# A nanobody interface on a DUF1579 domain-containing protein

The nanobody covers a surface of a DUF1579 domain-containing protein from a Gemmatimonadota bacterium, where methionine- and leucine-rich strands meet loops bearing glutamate, histidine and proline. All structures and binding effects come from computer modelling rather than experiment.

Target: MAQDHGAMPDVSGEWEMSVEGGFGMLELTVDGYNISGFITLGDHGRLAVHSAKFDGHELYFEMSMEEVTLVFRGRVNGDEYVGEISGPHEMPNMVFTAKRTSR

Starting nanobody: QVQLQESGGGLVQAGGSLRLSCAASGYSISTLHMGWYRQAPGKEREFVAAIIGGDRIKYADSVKGRFTISRDNAKNTVYLQMNSLKPEDTAVYYCAAIPFSDLVTLYWGQGTQVTVSS

Numbering is sequential along each chain, not by an antibody scheme. Swaps are always in the binder, and each variant is built on and compared with the baseline, the best design so far.

## CDR3 and the target's two histidines

With V to I at position 104, predicted affinity is about the same. The binder's valine lies against target H44, M65 and V68, and isoleucine also reaches M63 without evident benefit. The baseline stands.

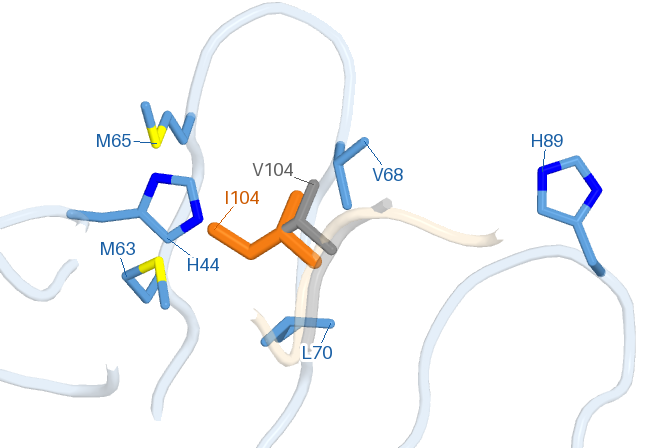
V to I at position 104 near target H44, M63, M65 and V68, with the old side chain gray, the new one orange and target residues blue. Here and below, any dashes link polar atoms that lie close in one sampled model; the text follows the consensus of the predictions, so the two can differ.

L to V at position 106 is predicted to be harmless but is not adopted. The shorter side chain loses leucine's contact with target H89, suggesting that this contact contributes little.

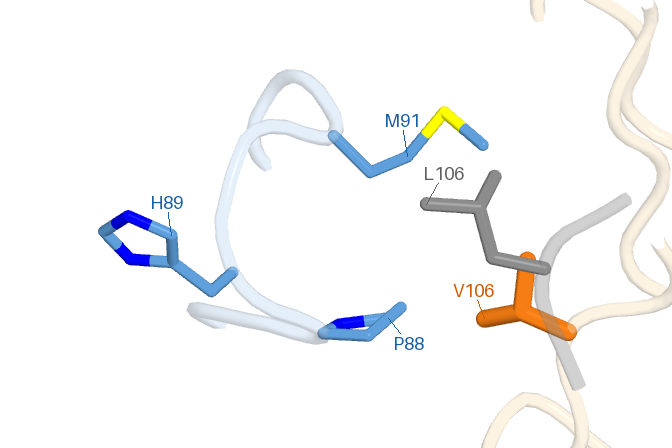
L to V at position 106, beside target P88, H89 and M91.

D to E at position 102 also leaves predicted affinity essentially unchanged and is set aside. Aspartate rests on target H44 and hydrogen-bonds to it. Glutamate maintains a bond through its backbone but brings its negative charge near target D43.

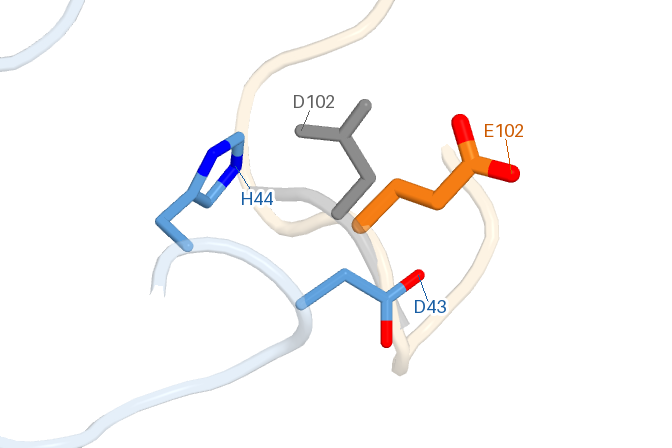
D to E at position 102, beside target D43 and H44.

Combining K to Q at position 58, V to I at position 104 and L to W at position 106 makes predicted affinity much higher. Glutamine keeps lysine's contact with target P92 and adds a hydrogen bond to the N93 backbone. Isoleucine again reaches target M63, while tryptophan's broad ring covers M91 as well as H89. Since isoleucine alone made little difference, the gain probably involves one or both of the other swaps. All three enter the baseline.

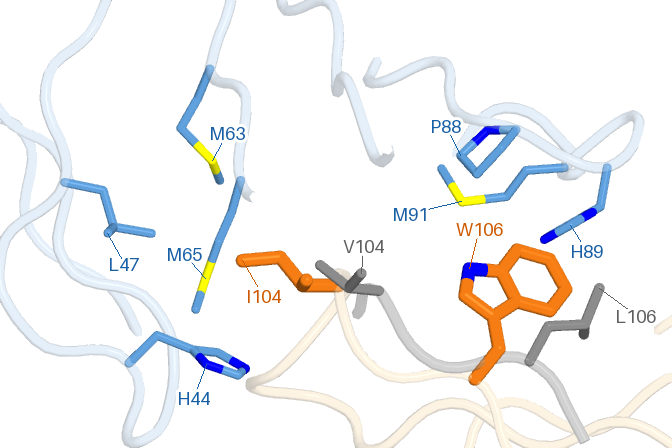
V to I at position 104 and L to W at position 106, with target H44, M63, H89 and M91.

## CDR2 and the flanking contacts

A to E at position 50 with I to Q at position 52 is predicted to impair binding severely. In the baseline, binder A50 grazes target P92, and binder I52 sits against target E20, P92 and M94. The variant has no reliable modelled placement, but polar groups may suit this largely nonpolar patch poorly.

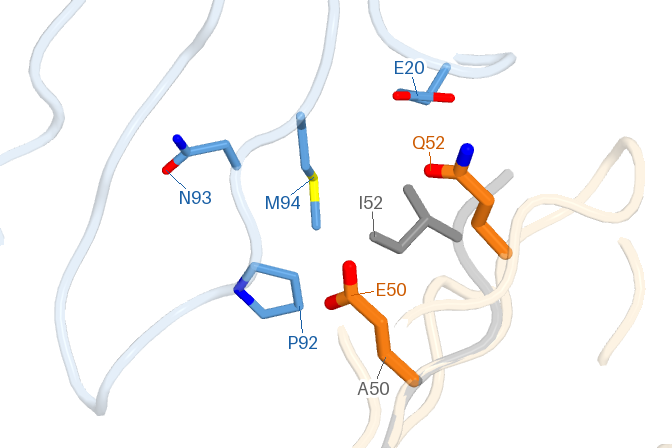
A to E at position 50 and I to Q at position 52, overlaid on the earlier pose near target E20, P92 and M94.

Predicted affinity is lower with H to N at position 33 and I to F at position 104. Asparagine only brushes target E20 and M94, where histidine packed. Phenylalanine retains isoleucine's contacts and adds target L47, S64 and L70. Either the looser fit at 33 or the bulk at 104 could be responsible, so neither is kept.

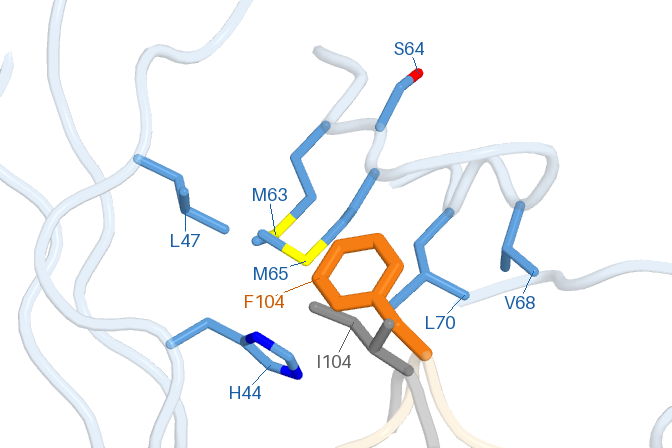
I to F at position 104, among target H44, L47, M63, M65 and L70.

R to W at position 56, paired with W to L at position 106, is expected to reduce affinity sharply, and the binding geometry becomes uncertain. Binder R56 had formed a salt bridge with target E20 and a hydrogen bond to the N93 backbone. Tryptophan cannot supply that charge, and the second swap removes the ring covering target H89 and M91.

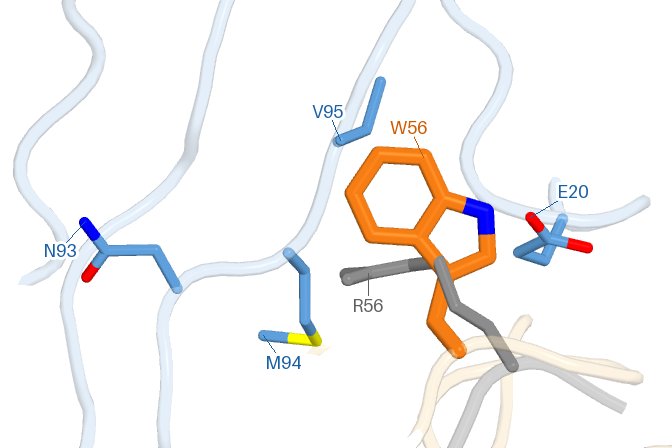
R to W at position 56, near target E20 and N93.

On its own, T to Y at position 105 is predicted to be harmful. Threonine hydrogen-bonds to target H44, whereas tyrosine finds no lasting partner, probably because its hydroxyl lies too far from the backbone. Threonine stays.

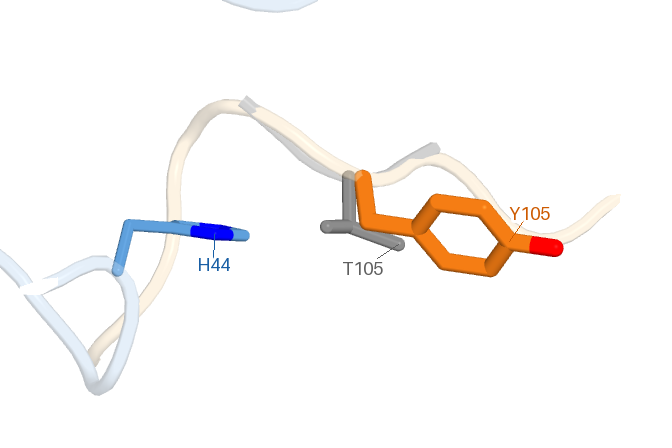
T to Y at position 105, beside target H44.

The next variant carries R to H at position 56, S to M at position 101 and D to T at position 102, and its predicted affinity is far lower. The original residues engage target E20 and N93, the G42 backbone, and H44, respectively. Histidine is shorter than arginine and mostly uncharged, but without a dependable pose the loss cannot be assigned to one swap.

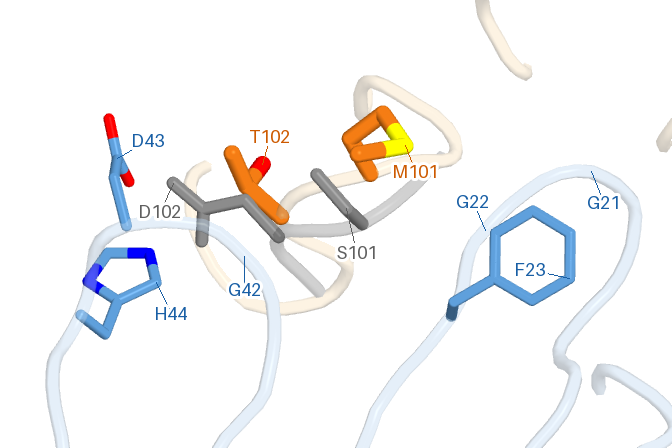
S to M at position 101 and D to T at position 102, near target G42, D43 and H44.

R to Y at position 56 plus I to L at position 98 is predicted to be very harmful, with no convincing docked arrangement. The swap at 98, near target M91, is conservative. The likelier cause is loss of the salt bridge to target E20, since all three variants replacing binder R56 fare badly, although none isolates it.

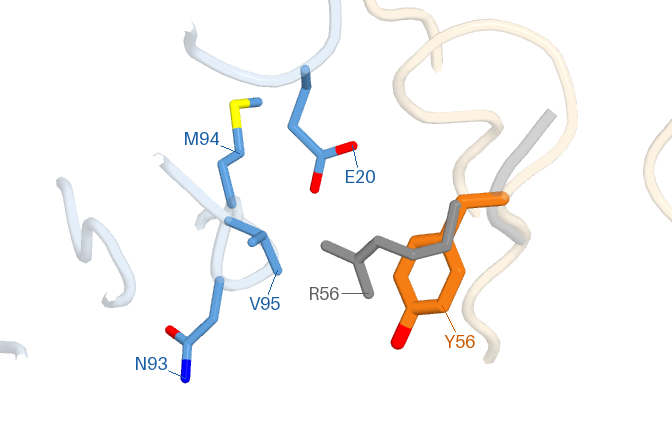
R to Y at position 56, overlaid on the earlier pose near target E20 and N93.

## Around target E20, G21 and M94

F to L at position 100 is predicted to improve binding and joins the baseline. Both side chains lie on target G21. Binder S101 gains a hydrogen bond to the target F23 backbone, while binder D102 loses its packing against target H44. The smaller leucine may let CDR3 settle more favorably.

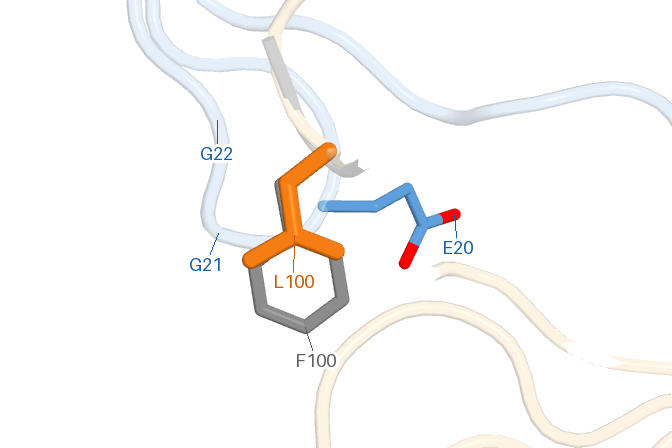
F to L at position 100, beside target E20, G21 and G22.

For I to K at position 52 with L to Y at position 103, predicted affinity is much lower. Both original residues touch target M94, with binder I52 also on target E20 and P92, and binder L103 on target L70. The new contacts cannot be established, but a charge and a larger, polar-tipped ring may each disturb this hydrophobic packing.

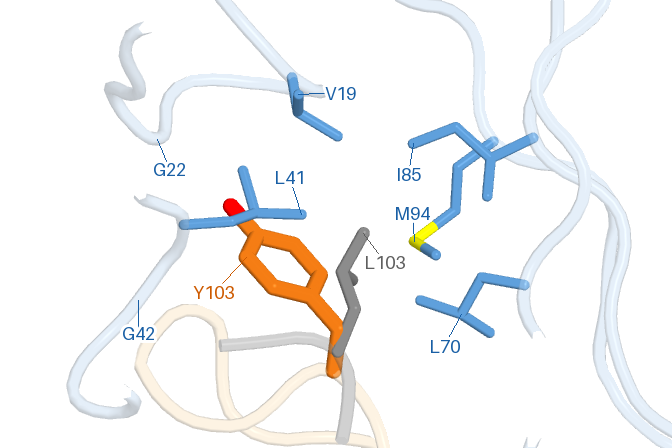
L to Y at position 103, among target V19, L41, L70 and M94.

A large reduction in affinity is expected from A to R at position 50 with L to S at position 100. No trustworthy complex emerges. Arginine may crowd target P92, which alanine just reaches, and serine offers less cover for target G21 than leucine.

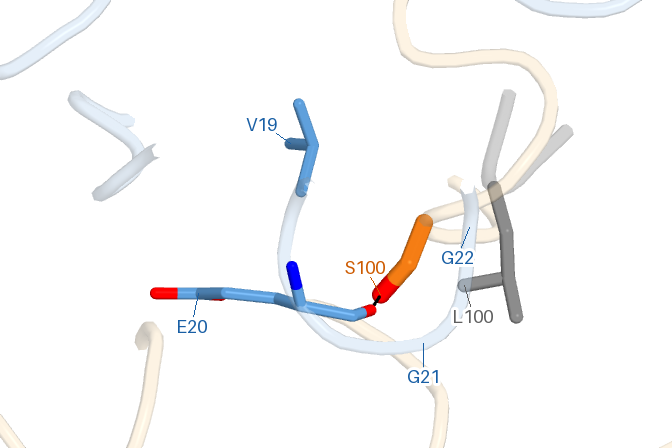
L to S at position 100, near target E20 and G21.

Together, H to W at position 33, I to R at position 52 and G to R at position 53 are predicted to impair binding greatly. Tryptophan keeps target M94 and trades E20 for M91 and P92, while binder R53 lies along target E20 and G21. Binder R52 gives up isoleucine's packing on target P92 and M94 and takes over the bonds to E20 and N93, which binder R56 loses. The added arginines thus seem to displace an existing anchor.

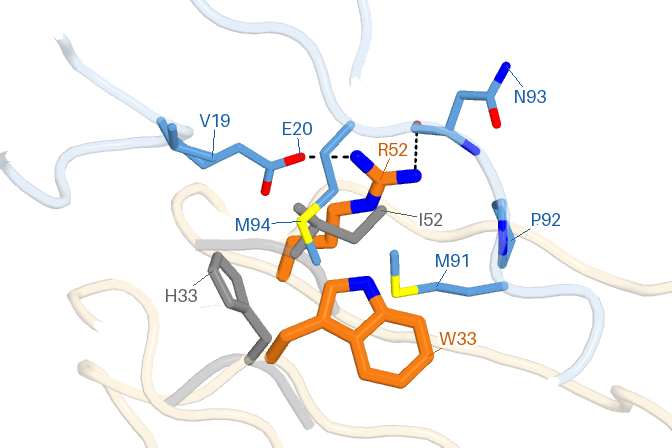
H to W at position 33 and I to R at position 52, with target E20, P92, N93 and M94.

I to R at position 52 with I to V at position 104 is expected to reduce affinity heavily, leaving the pose unresolved. Valine and isoleucine behaved alike against target H44, M65 and V68 earlier. Suspicion therefore falls on position 52, where arginine replaces a compact hydrophobe beside target P92 and M94.

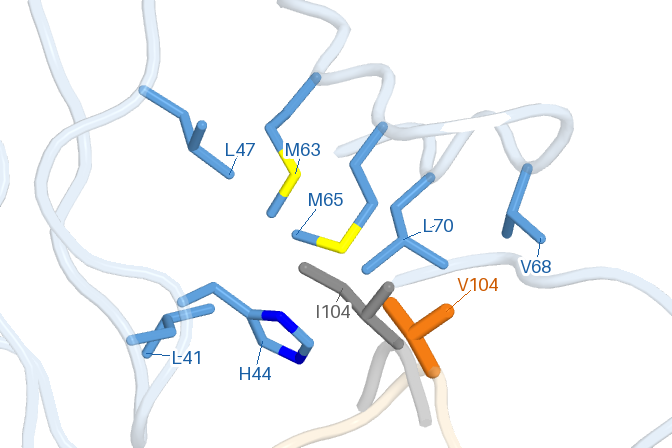
I to V at position 104, among target H44, M63, M65 and V68.

G to P at position 54 with I to L at position 98 is expected to enhance affinity, and both are adopted. Proline skims target E20, where glycine had no persistent contact, and leucine lightly touches target M94 as well as M91. Elsewhere, binder L103 gains target V19 and binder I104 loses target M65. These small shifts do not clearly explain the result, though proline may stiffen CDR2. Leucine's acceptability here further implicates position 56 in the earlier variant containing it.

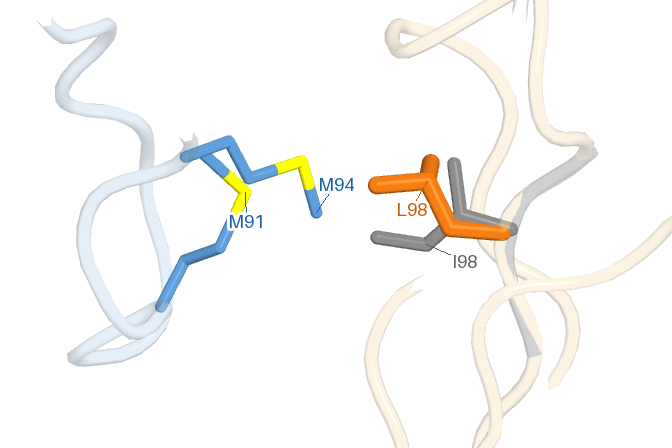
I to L at position 98, beside target M91 and M94.

## The assembled interface

This last variant is the best overall, with a confidently modelled interface and far higher predicted affinity than the starting nanobody. It carries the new binder residues P54, Q58, L98, L100, I104 and W106.

Final nanobody: QVQLQESGGGLVQAGGSLRLSCAASGYSISTLHMGWYRQAPGKEREFVAAIIGPDRIQYADSVKGRFTISRDNAKNTVYLQMNSLKPEDTAVYYCAALPLSDLITWYWGQGTQVTVSS

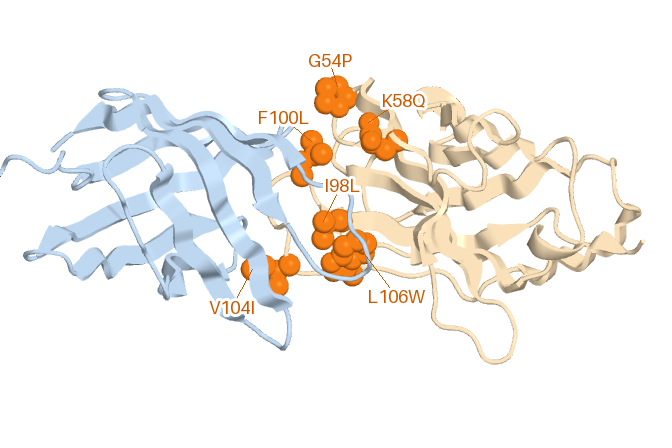
The final complex, with the target pale blue, the binder pale orange and side chains that differ from the start as orange spheres.

The predictions favor aliphatic binder side chains on the target's nonpolar surface: I52 on P92 and M94, L100 on G21, L103 on V19 and M94, and I104 on L41, M63 and V68. Binder W106 supplies a broad ring over target P88, H89 and M91, supported by framework contacts along that loop. Binder P54, Q58 and L98 are favored as parts of combinations.

Around this packing, the predictions favor a long, positively charged R56 to meet target E20 and N93, and small polar residues at 101, 102 and 105 to bond with the target backbone and H44. They argue against tyrosine at 105 and, on evidence from combined swaps only, against replacing binder R56, putting charged or polar side chains at 50 or 52, or enlarging 103 and 104 to aromatic rings.